The target is Holliday junction branch migration protein RuvA from Helicobacter pylori.

Target sequence: MIVGLIGVVEKISALEAHIEVQGVVYGVQVSMRTVALLQVGQKARLKILQVIKEDAHLLYGFLEEGEKILFERLLKINGVGGRIALAILSSFSPNEFENIIATKEVKRLQQVPGIGKKLADKIMVDLIGFFIQDENRPARN

Starting nanobody binder, numbered sequentially along the chain: QVQLVETGGGLVQPGGSLRLSCTASGFTYSLYVVTWYRQAPGKQRELVAVIAGSDGLTNYTDSVRGRFTISRDNTKNMVYLQMNSLKPEDTAVYYCNVYNSSSWGQGTQVTVSS

Predicted starting complex, target first:
């Protein structure tokens, strides 16, 4: 099970980073906010969620543990797959997303690509109370 | 469905400048991700610049870093690509895209030649 990658960013694209580790290049699915923080030719330390399907092996990458925790929680919501979860992380930091849930800004969720009213309402209801628990809250800086 | 329109392309001499604009109806750019891509003849479409998230994080491909600037104006619902110190290698059709959309506009042609 791959839980982290530490290597050189060889290439970036909209939702993918290629990380070279000792001659092996891994394709990692990342949010576009993560793409904005990576630089080709620089070392990156990504936290990894490995998802194994019958016909696919996927690596999702995160710069912060709070992003990974939120991504994993979002995947448990019916109608929220990796694409929608990454769209959320591409639009908001974990702190901003926590505030959106706490203040019930459903219309801001609808502005996320792939999220309509029905799904936004479901996400809001499903995540009620999630961020009240200290272990689920994003790290403070 | 988001409809994107790119404008501002043209013919310019090496070292010149252009500002590209990206507009879309029914969408607020300030909260989401906009990416500029370019495609030269016979080449794959490549990422040029990204502005991401409500906090407006930006990044660039190495060949344009320091020369190009992506920005957005929320009051006009516009995203821009300011291109300075243009080189012949920058010749391409430029496209903007909102996060992982399969809908592409017509693009705007940028030609840099003497």
């Amino acid at each position: 099970m791959i839980v982290g990658l530490i290597g050189v960013v060889e290439k970036i694209s909209a939702l993918e980073a290629h990380i070279e580790v000792q001659g092996v290049v891994y394709g990692v699915q990342v949010s576009m906010r993560t793409v904005a923080l990576l630089q080709v030719g620089q070392k990156a330390r990504l936290k990894i969620l490995q998802v194994i399907k019958e016909d696919a092996h996927l690596l999702y990458g995160f710069l912060e543990e709070g992003e990974k925790i939120l991504f994993e929680r979002l995947l448990k919501i019916n109608g929220v797959g990796g694409r929608i979860a990454l769209a959320i992380l591409s639009s908001f930091s974990p702190n901003e997303f926590e505030n959106i849930i706490a203040t019930k800004e459903v219309k801001r969720l609808q502005q996320v690509p792939g999220i309509g009213k029905k799904l936004a309402d479901k996400i809001m209801v499903d995540l009620i109370g999630f961020f009240i628990q200290d272990e689920n809250r994003p790290a403070r800086n | 469905q988001v409809q994107l329109v790119e404008t501002g392309g043209g013919l310019v001499q090496p070292g010149g400048s252009l500002r590209l604009s990206c507009t879309a109806s029914g969408f607020t750019y300030s909260l989401y991700v906009v990416t500029w891509y370019r495609q030269a003849p016979g080449k794959q479409r490549e990422l040029v610049a990204v502005i991401a998230g409500s906090d407006g994080l930006t990044n660039y491909t190495d060949s344009v870093r320091g020369r190009f600037t992506i920005s957005r104006d929320n009051t006009k619902n516009m995203v821009y690509l300011q291109m300075n110190s243009l080189k012949p290698e920058d010749t391409a059709v430029y496209y903007c895209n909102v996060y992982n959309s399969s809908s592409w506009g017509q693009g705007t042609q940028v030609t840099v030649s003497s």

All structures and effects described here are computed, and none has been measured by experiment.

## Variant 1: position 28

With threonine 28 to histidine in CDR1, the binder's predicted affinity rises. Thr28 only grazes the target's Gln111, and His28 has no steady contact. Elsewhere, the binder's Tyr32 gains packing against target Phe92, while its Asn59 loses a hydrogen bond to the backbone of target Ala36. These shifts do not clearly explain the gain. His28 is carried forward.

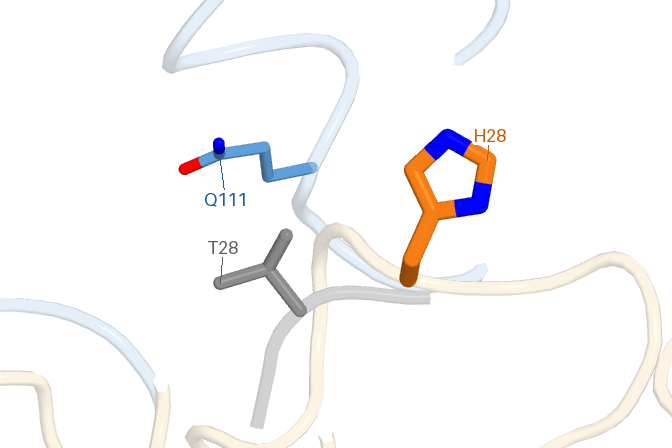
Threonine 28 to histidine near target Gln111, with the old side chain gray, the new one orange and target residues blue. These views use one predicted model apiece and draw its polar contacts as dashes; the text follows the consensus of the predictions, so the two can differ.

## Variant 2: position 100

Asparagine 100 to threonine in CDR3 likely makes a looser binder than the running best. Asn100 packs against the target's Leu15, whereas the shorter, branched threonine just brushes Ala14. The neighboring binder Tyr99 also loses its contact with target Leu86 and its hydrogen bond to the Arg83 backbone, suggesting that the loop sits less snugly. The edit is dropped.

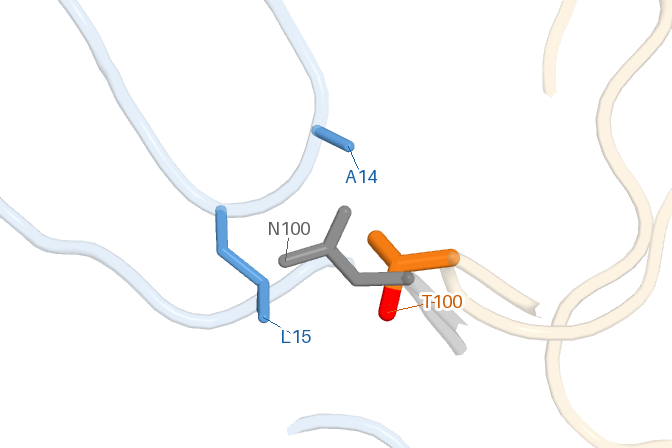
Asparagine 100 to threonine, with target Ala14 and Leu15.

## Variant 3: positions 54 and 59

Serine 54 to histidine and asparagine 59 to isoleucine, both in CDR2, greatly weaken predicted binding. No reliable pose emerges. In the running best, Ser54 hydrogen-bonds to the target's Ser91 and Glu96, and Asn59 to the backbone of target Val35 and Leu38. Histidine may be too bulky, and isoleucine's side chain cannot hydrogen-bond. Either could be responsible, and neither is kept.

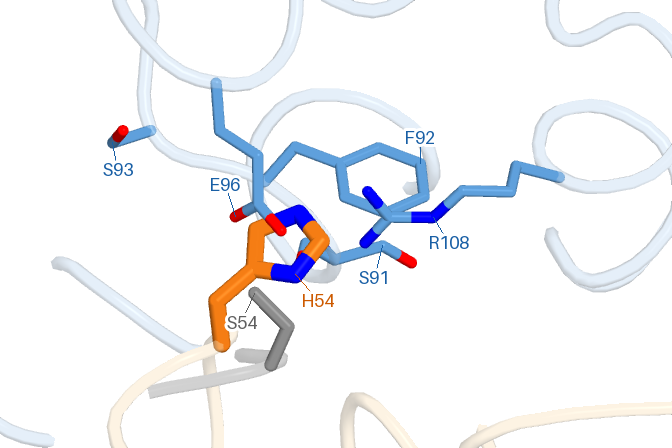
Serine 54 to histidine, laid onto the earlier design's pose, near target Ser91 and Glu96.

## Variant 4: positions 32 and 99

Tyrosine 32 to glutamine in CDR1 and tyrosine 99 to lysine in CDR3 are predicted to make the nanobody bind far worse. Its placement becomes uncertain. Tyr32 had rested on the target's Ser91 and Phe92, and Tyr99 on a largely nonpolar patch including Leu15, Met32, Ala87 and Pro113. Flexible polar chains probably replace these rings poorly. Both tyrosines stay.

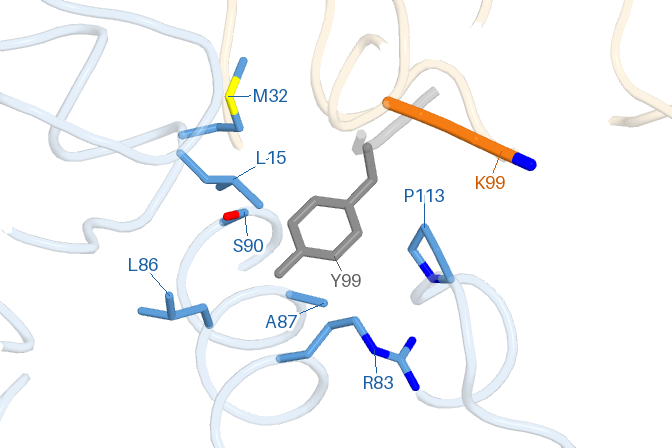
Tyrosine 99 to lysine, with target residues including Leu15, Met32, Ala87 and Pro113.

## Variant 5: positions 33 and 55

Introducing valine 33 to tyrosine in CDR1 and aspartate 55 to asparagine in CDR2 sharply decreases predicted affinity. The complex cannot be modelled with confidence. Val33 fits against the target's Met32, Ser90 and Pro113, where a large ring may clash. Neutral asparagine also forfeits Asp55's salt bridge to target Arg33. The effects cannot be separated, and both edits are discarded.

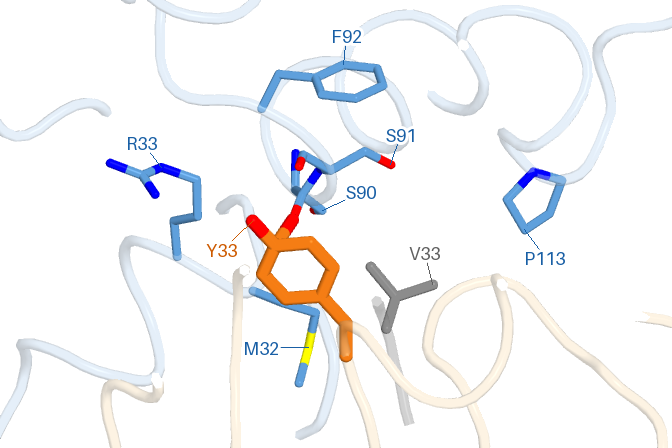
Valine 33 to tyrosine, with target residues including Met32, Ser90 and Pro113.

## Variant 6: positions 34 and 99

After valine 34 to alanine in CDR1 and tyrosine 99 to phenylalanine, predicted affinity is much higher. Val34 hardly reaches the target's Met32, and Ala34 has no steady contact. Phe99 keeps the packing on target Pro113 but sheds tyrosine's wider contacts, including hydrogen bonds to the Arg83 and Ala87 backbones.

Meanwhile, the binder's Tyr29 settles on Pro113 and its Ser30 forms a backbone-to-backbone hydrogen bond with target Gln111, although Tyr32 loses its bond to that residue. A better-seated CDR1 may explain the gain, but neither edit can be credited alone. Both enter the running best.

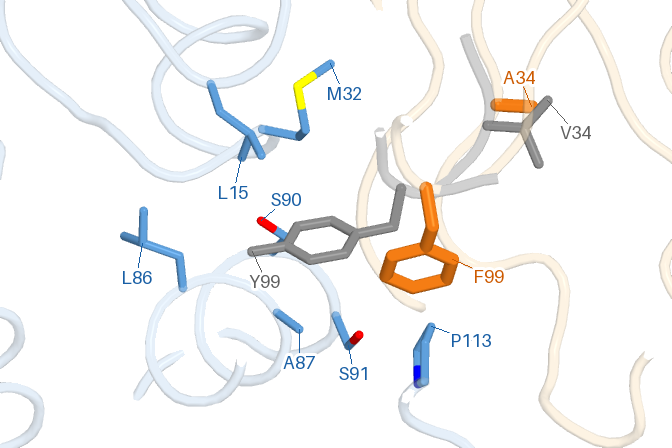
Tyrosine 99 to phenylalanine and valine 34 to alanine, with target residues including Met32, Ala87 and Pro113.

## Variant 7: positions 30 and 31

With serine 30 to leucine and leucine 31 to methionine in CDR1, modelled affinity rises. Leu30 gives up some of serine's hydrogen bonding to the target's Gln111 but retains the packing and the backbone-to-backbone bond, which needs no polar side chain. Neither residue at binder position 31 has a steady contact. The binder's Tyr32 regains its hydrogen bond to Gln111, which may help. Both edits are carried forward.

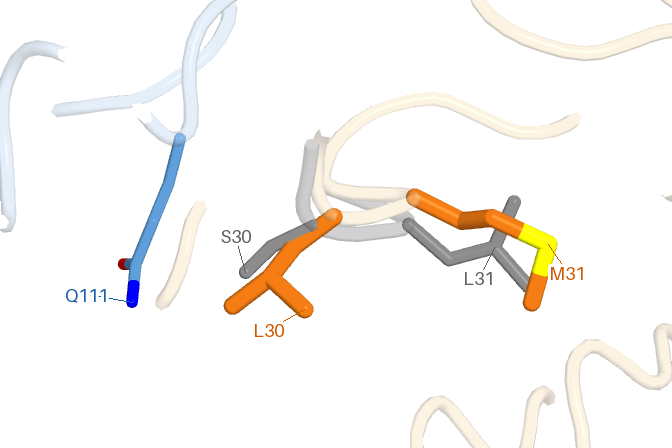
Serine 30 to leucine and leucine 31 to methionine, with target Gln111.

## Variant 8: position 52

Alanine 52 to isoleucine in CDR2 likely makes a far looser binder. No dependable pose is found. Ala52's methyl group lies against Met32 and Arg33 on a target helix, probably with too little room for a branched side chain. Alanine stays.

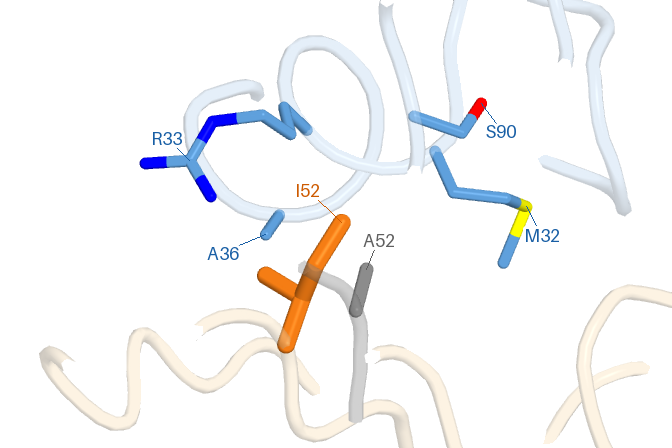
Alanine 52 to isoleucine, with target Met32, Arg33, Ala36 and Ser90.

## Variant 9: position 100

Asparagine 100 to serine greatly weakens predicted binding. Asn100 now packs on the target's Ala14, and Ser100 trades this for a backbone hydrogen bond to target Arg83. The binder's Tyr37 and Phe99 gain contacts, but its Leu30 loses the backbone bond to target Gln111. The binder seems to shift at CDR1's expense, and the edit is dropped.

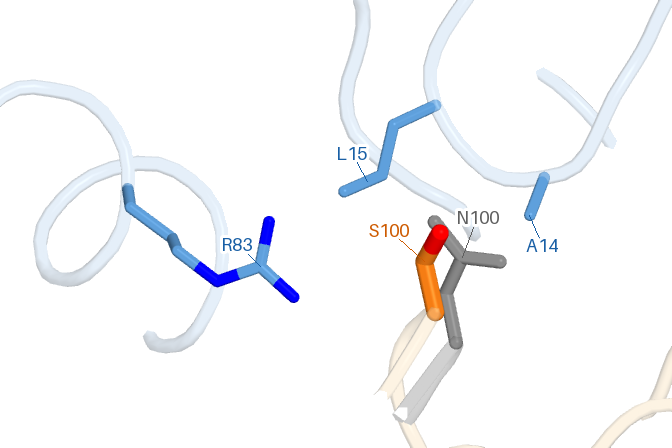
Asparagine 100 to serine, with target Ala14, Leu15 and Arg83.

## Variant 10: positions 54 and 100

Serine 54 to proline and asparagine 100 to aspartate are expected to make the nanobody bind far worse. Proline, lacking both a hydroxyl and a backbone NH, merely packs on the target's Glu96 and loses serine's bonds to it and Ser91. Asp100 gains a salt bridge to target Arg83, but the binder's Leu30 and Tyr32 lose their hydrogen bonds to Gln111. The new charge pair apparently cannot compensate, and neither edit is kept.

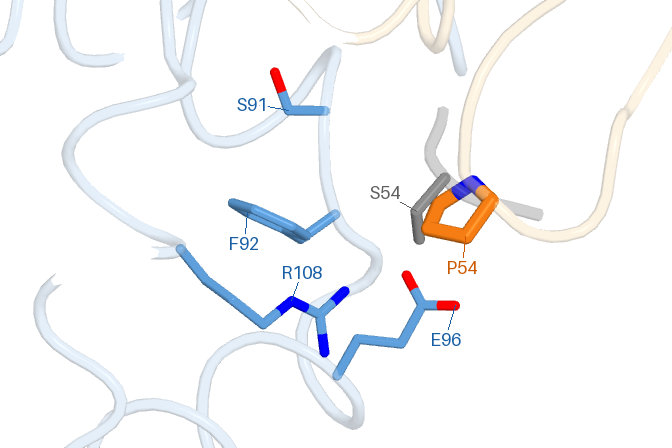
Serine 54 to proline, with target Ser91, Phe92, Glu96 and Arg108.

## Variant 11: positions 57 and 100

Introducing leucine 57 to phenylalanine in CDR2 and asparagine 100 to histidine sharply decreases computed affinity. The binder has no convincing placement. Leu57 had packed on the target's Arg33 and Leu37, and Asn100 on Ala14. Either rigid ring might fit badly, and both edits are discarded.

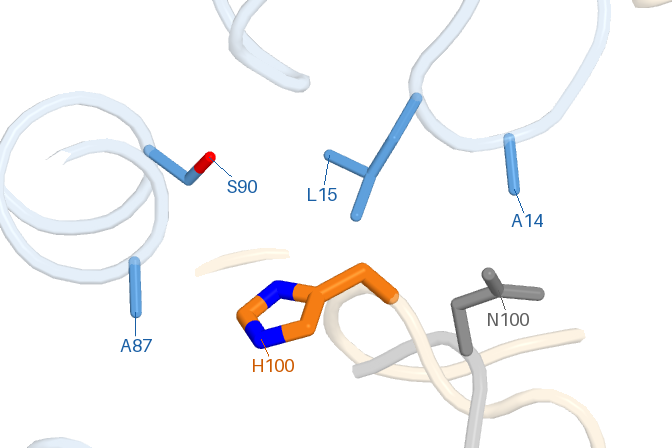
Asparagine 100 to histidine, with target Ala14, Leu15, Ala87 and Ser90.

## Variant 12: position 50

After valine 50 to methionine in CDR2, predicted affinity is much lower. Val50 packs on the target's Met32 and Ala36, while Met50 touches Met32 and Val35. The binder's Val33 and Phe99 gain packing, but Leu30 loses both its packing and its backbone bond with target Gln111. The longer side chain may push the binder out of register. Valine stays.

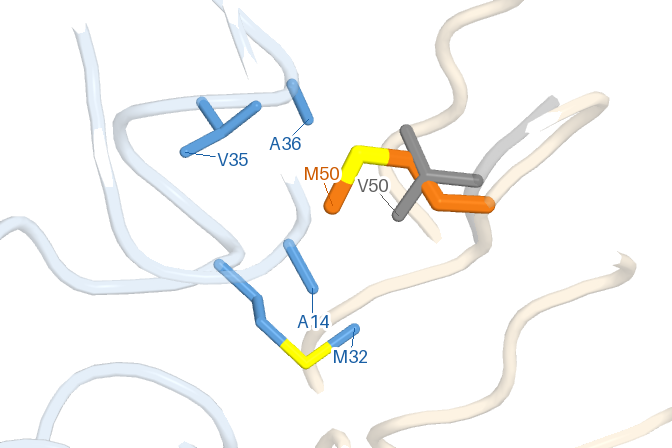
Valine 50 to methionine, with target Ala14, Met32, Val35 and Ala36.

## Variant 13: position 29

With tyrosine 29 to methionine in CDR1, predicted affinity falls steeply. Tyr29 lies against the target's Gln111 and Pro113, whereas Met29 finds no steady contact. The binder also loses Leu30's backbone bond and some packing by Val50 and Asn100. Aromatic rings stack well on proline, so tyrosine may anchor this loop. The edit is dropped.

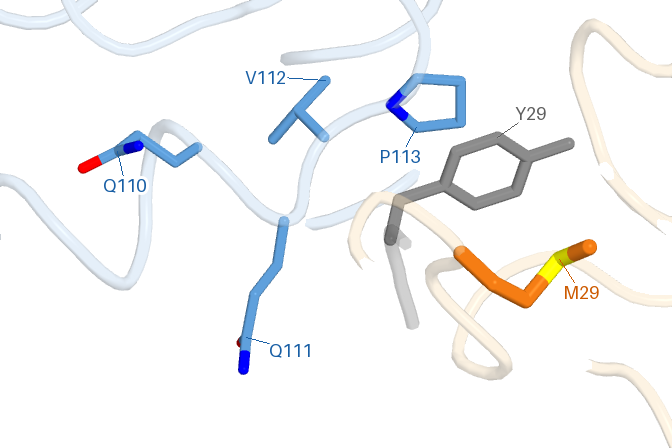
Tyrosine 29 to methionine, with target Gln110, Gln111, Val112 and Pro113.

## Variant 14: positions 29 and 100

Tyrosine 29 to leucine and asparagine 100 to glycine likely make a much looser binder. Neither new residue holds a steady contact, and the binder's Leu30 lets go of target Gln111. This fits a need for a ring at position 29, though glycine could also contribute. Neither edit is kept.

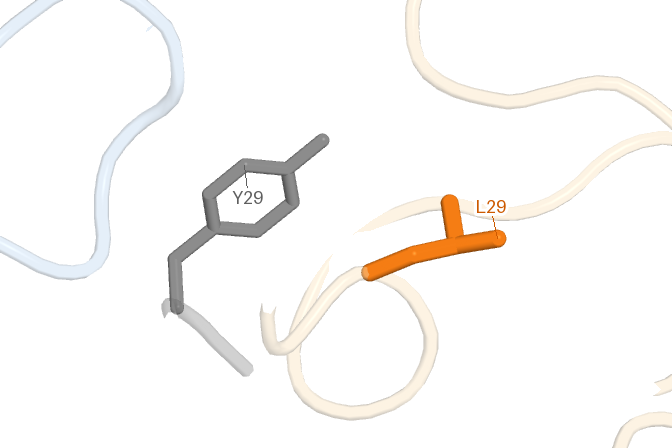
Tyrosine 29 to leucine, with the old binder laid onto the new pose and no target residue close enough to draw.

## Variant 15: positions 29 and 30

Tyrosine 29 to aspartate and leucine 30 to serine greatly weaken modelled binding. Asp29 touches the target's Gln111 but not Pro113, Ser30 has no steady contact, and the binder's Tyr32 loses Gln111. Ser30 bonded to Gln111 when Tyr29 was present, so the missing ring is the likelier cause. Both edits are discarded.

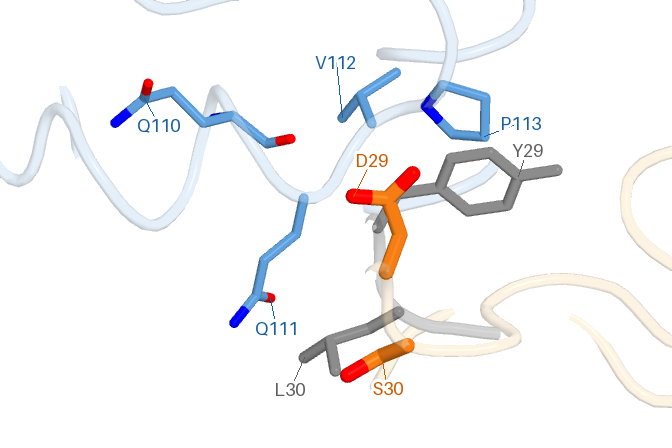
Tyrosine 29 to aspartate and leucine 30 to serine, with target Gln110, Gln111, Val112 and Pro113.

## Variant 16: position 53

Glycine 53 to aspartate in CDR2 is predicted to make the nanobody bind far worse. No trustworthy pose remains. Gly53 makes a backbone-to-backbone hydrogen bond with the target's Ser90, a close approach that may leave no space for a charged side chain. Glycine stays.

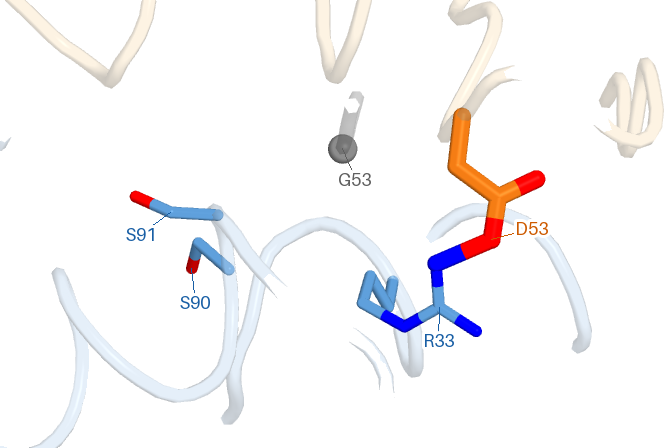
Glycine 53 to aspartate, with target Arg33, Ser90 and Ser91.

## Final design

The best design is variant 7, carrying His28, Leu30, Met31, Ala34 and Phe99. It has a confidently modelled interface and is predicted to bind far better than the starting nanobody.

Final sequence: QVQLVETGGGLVQPGGSLRLSCTASGFHYLMYVATWYRQAPGKQRELVAVIAGSDGLTNYTDSVRGRFTISRDNTKNMVYLQMNSLKPEDTAVYYCNVFNSSSWGQGTQVTVSS

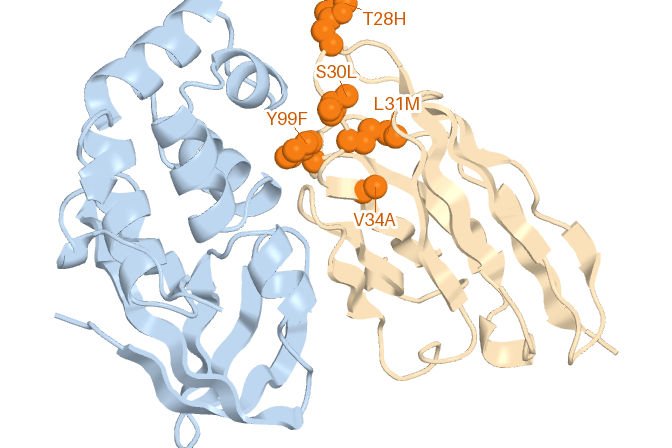
The final complex, with the target pale blue, the binder pale orange and side chains that differ from the start as orange spheres.

## What the target wants

The predictions favor a CDR1 seated on the target's Gln111 and Pro113. On the binder, this means an aromatic Tyr29, a backbone hydrogen bond from position 30, and Tyr32 reaching Gln111 and Phe92. In CDR3, they favor an uncharged ring at 99 and asparagine at 100.

Around the target's Met32, Arg33 and Ala36, they favor compact nonpolar binder residues: Val33, Val50 and Ala52. The binder's Gly53 and Ser54 hydrogen-bond to target Ser90, Ser91 and Glu96. Its Asp55 pairs with Arg33, Leu57 covers Leu37, and Asn59 bonds to the target's backbone, though positions 33, 54, 55, 57 and 59 are tested only in paired edits.

The predictions argue against adding bulk at binder positions 50, 52 and 53, removing the ring at 29, or gaining contacts elsewhere at the cost of the backbone bond to target Gln111.